Side-chain replacements in a minibinder against a CENP-V/GFA domain protein

The target is a CENP-V/GFA domain-containing protein from Dothideomycetes fungi. Its binding site combines largely nonpolar strands with surrounding loops and a proline-rich N-terminal segment. All structures and outcomes described here were computed, and none was measured experimentally.

Target sequence: MSDTNTKPAEDKMPAAPDSAAPSKKYDASCHCGAFKYTIEASPPLDDPAAEIAICNCSICVRNGYMHIYPPNDRVVFTKGDISEFKSYLFGSDRVAHYFCGTCGSSCMARSVVPGFFEGMTCVNVRMLEGVDFKALNIKEMDGKNYNP

Starting binder, 72 residues: DEEEEELAALLEMLRNAKSKKEEDAVFELFAKFPPDKVLRFVNKNGYESLSADQRQALRIYLFMLAMHHDDQ

A model of the two together, with the target as the first chain:
Amino acid sequence: MSDTNTKPAEDKMPAAPDSAAPSKKYDASCHCGAFKYTIEASPPLDDPAAEIAICNCSICVRNGYMHIYPPNDRVVFTKGDISEFKSYLFGSDRVAHYFCGTCGSSCMARSVVPGFFEGMTCVNVRMLEGVDFKALNIKEMDGKNYNP
Amino acid sequence: DEEEEELAALLEMLRNAKSKKEEDAVFELFAKFPPDKVLRFVNKNGYESLSADQRQALRIYLFMLAMHHDDQ
Repeated sequence: MSDTNTKPAEDKMPAAPDSAAPSKKYDASCHCGAFKYTIEASPPLDDPAAEIAICNCSICVRNGYMHIYPPNDRVVFTKGDISEFKSYLFGSDRVAHYFCGTCGSSCMARSVVPGFFEGMTCVNVRMLEGVDFKALNIKEMDGKNYNP
Repeated sequence: DEEEEELAALLEMLRNAKSKKEEDAVFELFAKFPPDKVLRFVNKNGYESLSADQRQALRIYLFMLAMHHDDQ
């Protein structure tokens, strides 16, 4: 039984579930190597059930984002850390888009608002080693027209 | 209230979805509401009727939209 089925508090965003499902660790880095990290993806990226997001909104189009959304504890730095990235925020300034200040690689993003999708990382899989990008199962998202 | 009635109808549609395609169509309808409101509603009212995987998939769908289209 997974502990991810524990009912969260009513006034908080749900935590990412603890997964016993298959996973795979991938080495990742920015182009210049100033940042090195590992990403544990569940399911593995070559699994047909693994959905990799491509969004049509302006930031995603410009940066060529291909995203997965692991919990923070599945993003482990081996060189550098999140605080050393340059960050870009726009709109309501809820999300920091992290990039390498040396080579410009767009590596990941996180909410900077407590309680708003806290504990999740948006990871650009273009930084991952050993990925066949032409074989990924792509989910196209309409962020351009999103207006709740 | 009226928003809760709409969200309850969407929850029932999600519970009855029989494919990923149907599930995604319901997620699009949920995305018309503020994401924190949707997830609080689902936590309160959908915990027993939805699988953990469905709840996580909805959470990811809303995160994807909210974080990349932040024009509020």

The starting binder laid its fourth helix across target Tyr69, Val95, Phe117, Met120 and Met141. Each trial was compared with the parent sequence, meaning the best design up to that point. Replacements always refer to the binder.

1. I60M and M67L altered helix 4, where Ile60 touched target Tyr69 and Met67 reached target Val95, Ala109 and Cys122. The pair was predicted to be deleterious. Met60 kept its partner, but Leu67 exchanged Ala109 for Tyr69, the binder shifted, and binder His68 lost its hydrogen bond to target His67. The new shapes may have seated the helix less well.

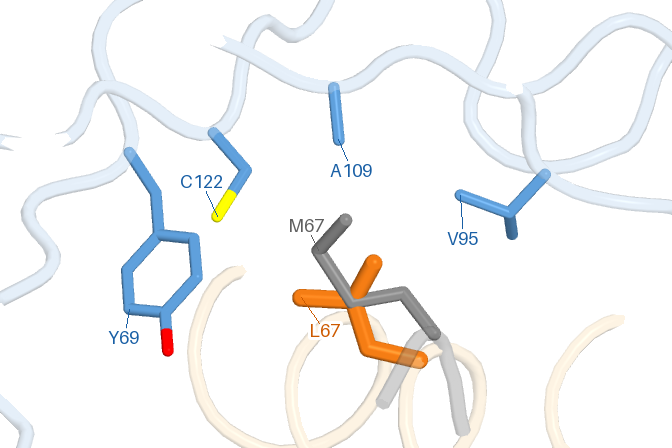
M67L beside target Tyr69, Val95, Ala109 and Cys122, with the old side chain gray, the new one orange and target residues blue. Dashes in these pictures mark polar contacts in a single prediction; the text goes by what most predictions agree on, which may be fewer bonds.

2. N43D changed a helix 3 residue that grazed target residues 7 to 9, and L65M changed a helix 4 residue resting on target Met141 and Tyr146. The trial was predicted to be neutral, and the parent stayed. Asp43 had no stable partner and Met65 kept only Tyr146, suggesting that the lost contacts contributed little.

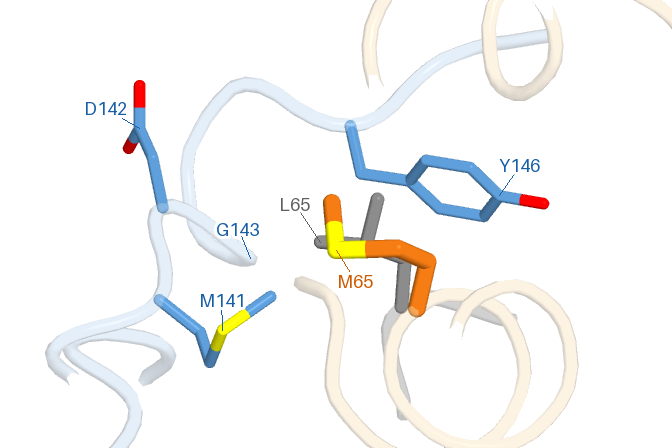
L65M with target Met141, Asp142, Gly143 and Tyr146.

3. Q56R and M67V both lay in helix 4. Gln56 had only brushed target Ala16, Pro17 and Met120, while Met67 contacted target Val95, Ala109 and Cys122. Predicted to be beneficial, the pair was carried forward. Arg56 lay along target Pro14, Ala15 and Pro17, and Val67 retained Val95 and Cys122. Arginine's reach toward the N-terminal segment, valine's compactness, or both may have helped.

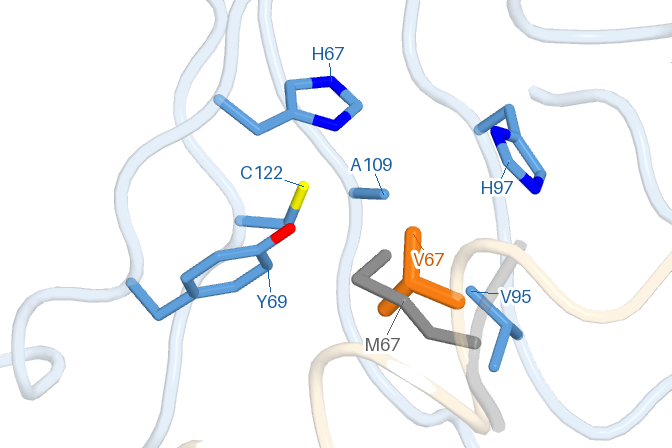
M67V among target Tyr69, Val95, His97, Ala109 and Cys122.

4. L58P and L62G replaced helix 4 leucines that touched target Met13 and Phe117, respectively. The combination was predicted to be strongly deleterious and was discarded. The binder could no longer be placed reliably on the target. Proline interrupts helical hydrogen bonding and glycine loosens the backbone, so the main binding helix was probably destabilized.

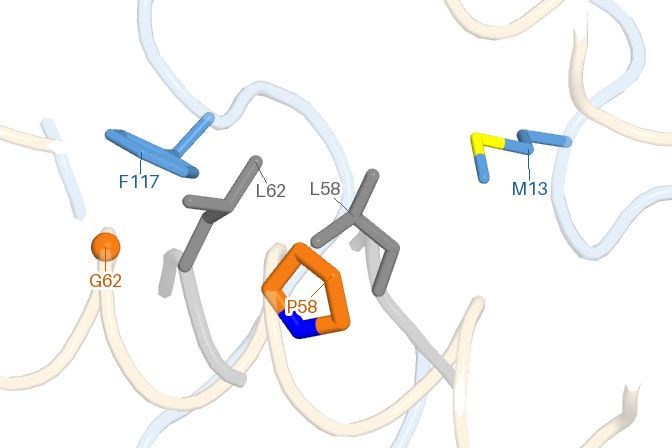
L58P and L62G with target Met13 and Phe117.

5. F33Y changed a loop residue skimming target Tyr146 and Pro148, and R59Y changed a helix 4 residue. Arg59 formed a salt bridge with target Asp11, hydrogen-bonded to the backbone of Met13 and Glu118, and leaned on Phe117 and Met120. The result was predicted to be beneficial and became the parent sequence. In a shifted pose, Tyr59 donated a hydrogen bond to the target Pro14 backbone and contacted Ala15, Ala16, Pro17, Phe117 and Met120. A ring plausibly suited these nonpolar surroundings. Tyr33 remained peripheral, although its contribution was not isolated.

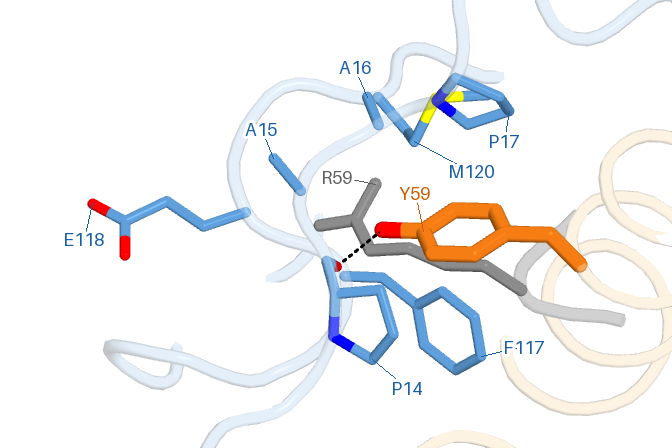
R59Y amid target Pro14 to Pro17, Phe117, Glu118 and Met120.

6. D36I replaced a helix 3 residue touching target Met13. H68Q replaced a helix 4 residue that sat against target Cys55 and Cys60 and hydrogen-bonded to target His67 and Tyr69. Together they were predicted to be deleterious, leaving the parent unchanged. Ile36 met target Phe116, while Gln68 retained only Cys55. Glutamine may have fitted this polar, cysteine-lined spot less well than the histidine ring.

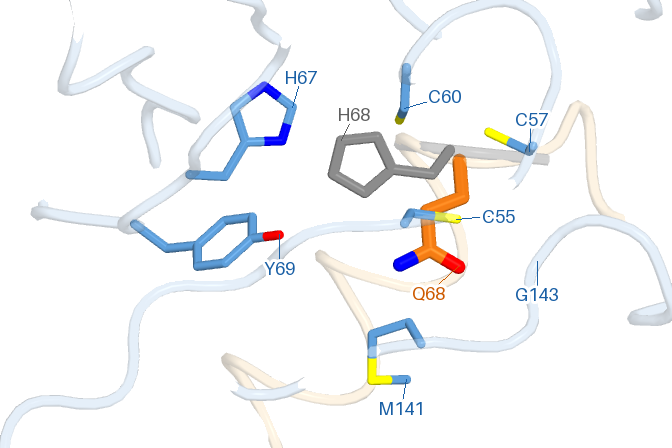
H68Q near target Cys55, Cys57, Cys60, His67 and Tyr69.

7. R56K and F63W were combined in helix 4. Arg56 now ran along target Pro17 to Ala20 and hydrogen-bonded to the Asp18 backbone, while Phe63 rested on target Tyr69, Phe117, Met120 and Thr121. The trial was predicted to be deleterious and was not retained. Lys56 kept only Pro17. Trp63 reached further, to target Val95, Arg110, Ser111 and Cys122, but binder Leu65 left target Met141. Either the loss of arginine's grip or crowding by the larger ring could have been responsible.

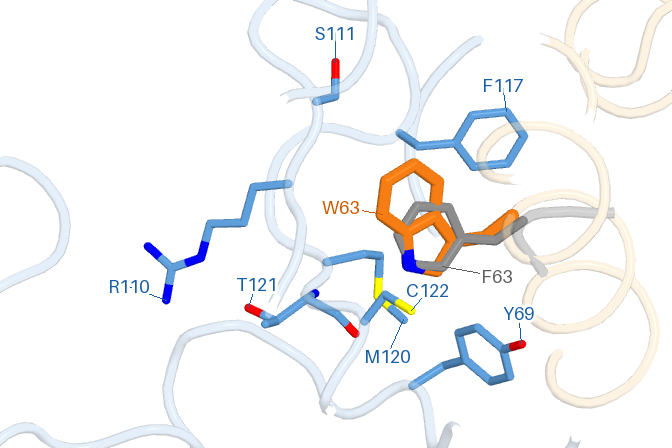
F63W surrounded by target Tyr69, Arg110, Ser111, Phe117, Met120 and Cys122.

8. A31R lengthened a helix 2 side chain that had made only glancing contact with target Tyr146 and Pro148. This replacement was predicted to be neutral and was not kept. Arg31 hydrogen-bonded to the target Asp142 backbone and lay against Tyr146, but binder Leu39 and Asn43 lost target Pro14. The gains and losses may have cancelled.

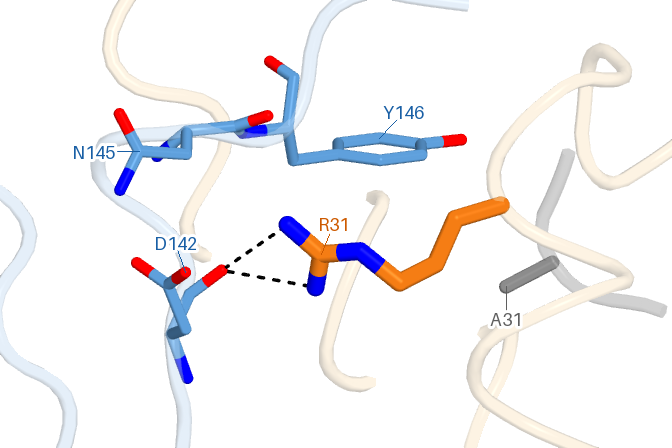
A31R beside target Asp142, Asn145 and Tyr146.

9. R56K was paired with Y59F. Arg56 and Tyr59 both lay along the target's N-terminal segment, hydrogen-bonding to its backbone at Asp18 and Pro14, respectively. The outcome was predicted to be strongly deleterious, so the parent stood. Both bonds disappeared. Lys56 touched only Pro17, and Phe59, lacking a hydroxyl, moved to target Met13 and Pro14, away from Phe117 and Met120. A ring alone seemed insufficient, though the lysine may have shared the cost.

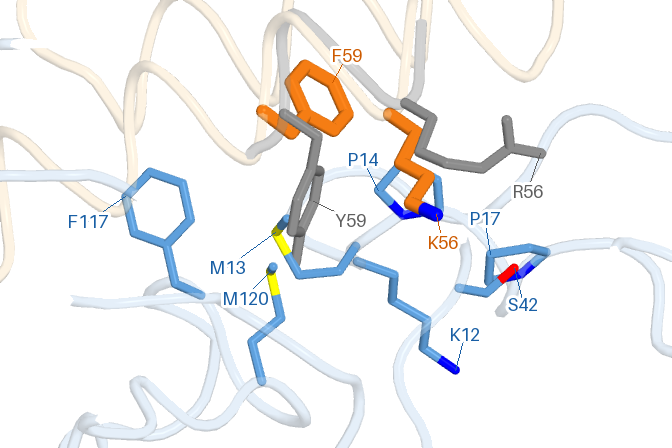
Y59F and R56K with target Met13, Pro14, Pro17, Phe117 and Met120.

10. P35R replaced the helix 3 proline that rested on target Phe117. On its own, it was predicted to be strongly deleterious and was dropped. Arg35 lost that contact and approached the positive charge of target Arg94. Repulsion and poorer packing probably outweighed a new salt bridge between binder Asp36 and the same arginine.

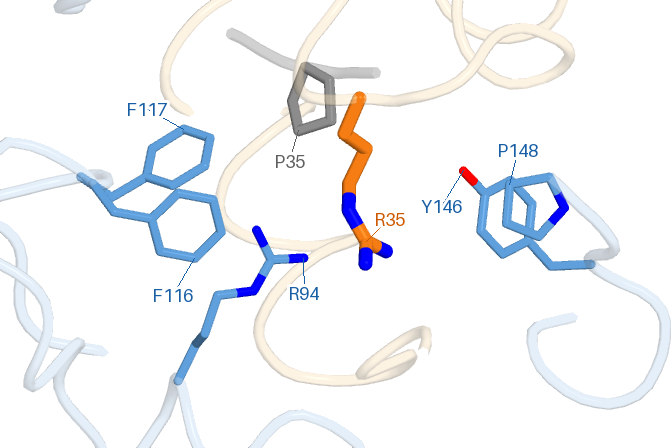
P35R near target Arg94, Phe116 and Phe117.

11. H68R replaced the histidine that contacted target Cys55 and Cys60 and hydrogen-bonded to target His67 and Tyr69. The replacement was predicted to be deleterious, and histidine stayed. Arg68 preserved both hydrogen bonds and both cysteine contacts and added target Cys57, so the contacts did not explain the decline.

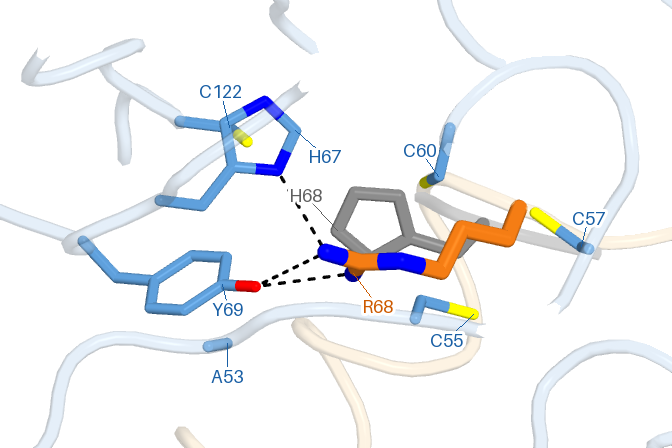
H68R among target Cys55, Cys57, Cys60, His67 and Tyr69.

12. N43K changed a helix 3 residue now touching target Pro14, and Y59G removed the ring lying between the target's N-terminal segment and its Phe117 and Met120. Predicted to be deleterious, this trial also left the parent in place. Lys43 formed a salt bridge with target Asp11, but Gly59 scarcely reached the target and the pose moved. The salt bridge apparently could not compensate for the missing ring and its hydrogen bond.

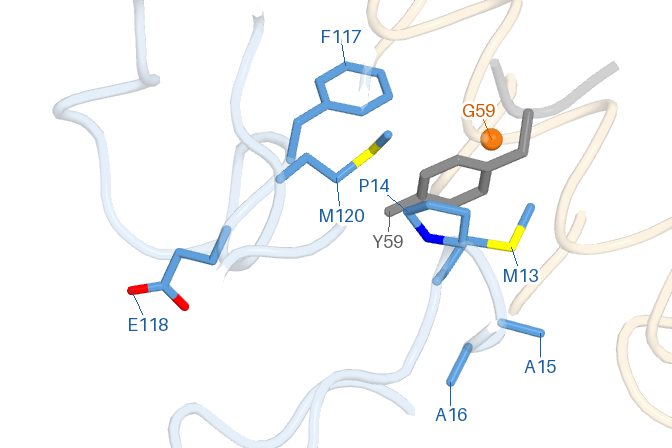
Y59G with target Met13 to Ala16, Phe117 and Met120.

13. F63L and M64L altered neighbors in helix 4. Both touched target Tyr69, with Phe63 also meeting target Phe117, Met120 and Thr121, and Met64 meeting target Met141. The pair was predicted to be deleterious and was set aside. Leu63 lost Thr121, whereas Leu64 added target Ala53 and Cys55. Leucine may have filled the space at 63 less well, or its branching may have been awkward at 64.

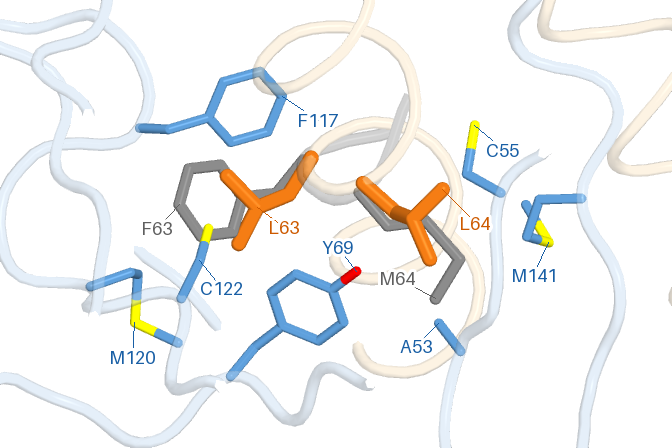
F63L and M64L against target Ala53, Cys55, Tyr69, Phe117, Met120 and Met141.

14. L39F enlarged a helix 3 residue nestled among target Met13, Pro14 and Phe117, while R56Q replaced the arginine running along target Pro17 to Ala20. The combination was predicted to be deleterious and was not adopted. Phe39 kept only Phe117, Gln56 kept only Pro17, and the binder moved. Both replacements gave up contacts with the N-terminal segment, which may explain the result.

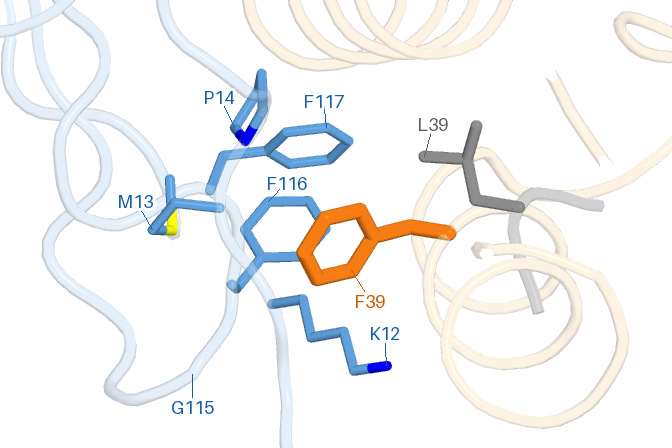
L39F near target Met13, Pro14, Phe116 and Phe117.

15. Y59W replaced the tyrosine that hydrogen-bonded to the target Pro14 backbone and contacted Ala15 to Pro17, Phe117 and Met120. This single replacement was predicted to be beneficial and gave a new parent sequence. Trp59 kept all those interactions, and binder Asn43 gained a hydrogen bond to the target Lys12 backbone. The indole probably covered more nonpolar surface while still supplying a hydrogen-bond donor.

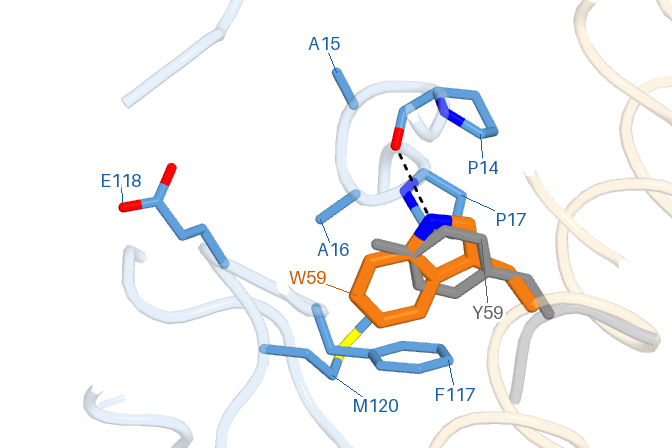
Y59W amid target Pro14 to Pro17, Phe117, Glu118 and Met120.

16. L39Y and V67I enlarged the residues in helices 3 and 4 that touched, respectively, target Met13, Pro14 and Phe117, and target Val95. The trial was predicted to be strongly deleterious and was discarded. Ile67 added target Cys122, but Tyr39 traded Met13 and Pro14 for Asp11, and binder Asn43 lost its bond to target Lys12. As with Phe39, a ring may have disturbed the N-terminal segment, although crowding at 67 was also possible.

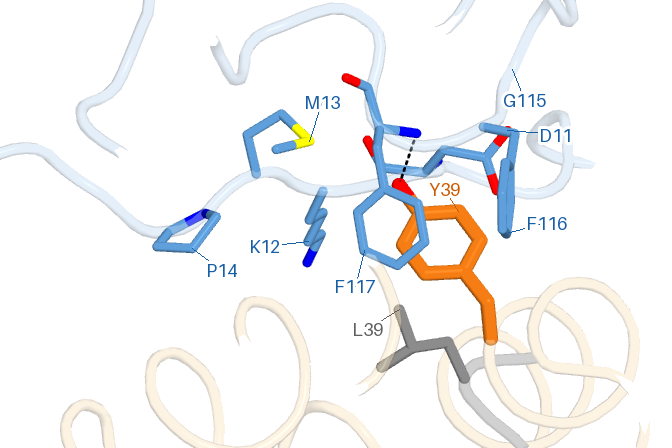
L39Y beside target Asp11 to Pro14, Phe116 and Phe117.

The best design came from trial 15 and carried F33Y, Q56R, R59W and M67V relative to the start. It was predicted to be a large improvement, with a confidently modelled interface.

Final binder: DEEEEELAALLEMLRNAKSKKEEDAVFELFAKYPPDKVLRFVNKNGYESLSADQRRALWIYLFMLAVHHDDQ

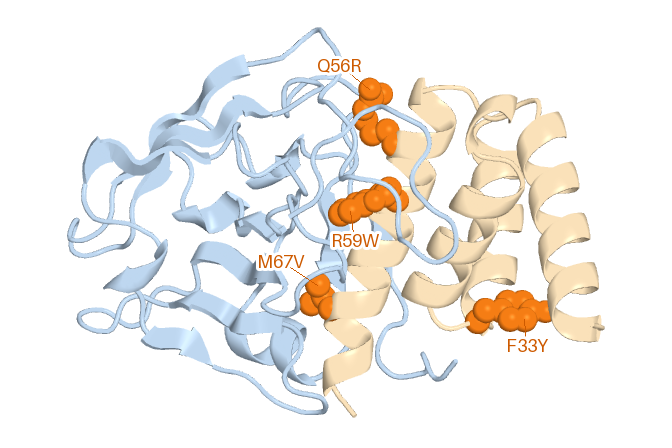
The final complex, with the target pale blue, the binder pale orange and side chains that differ from the start as orange spheres.

For this target, the predictions favor an intact helix 4 with a nonpolar face: Ile60, Phe63 and Met64 on target Tyr69, Leu62 on target Phe117, and a compact Val67 on target Val95. They favor a large ring with a hydrogen-bond donor at 59, best of all tryptophan, bridging the target's N-terminal segment and its Phe117 and Met120. Arginine at 56 and leucine at 39 appear to help hold that segment, though neither was varied alone. Proline is preferred at 35 beside target Phe117, and histidine at 68 beside the target cysteines.

The predictions argue against arginine at 35 or 68 and, on the evidence of paired replacements, against helix breakers at 58 and 62, rings at 39, shorter side chains at 56 and larger ones at 67. Positions 31, 43 and 65 tolerated the neutral changes tried there, and added contacts alone were a poor guide to predicted benefit.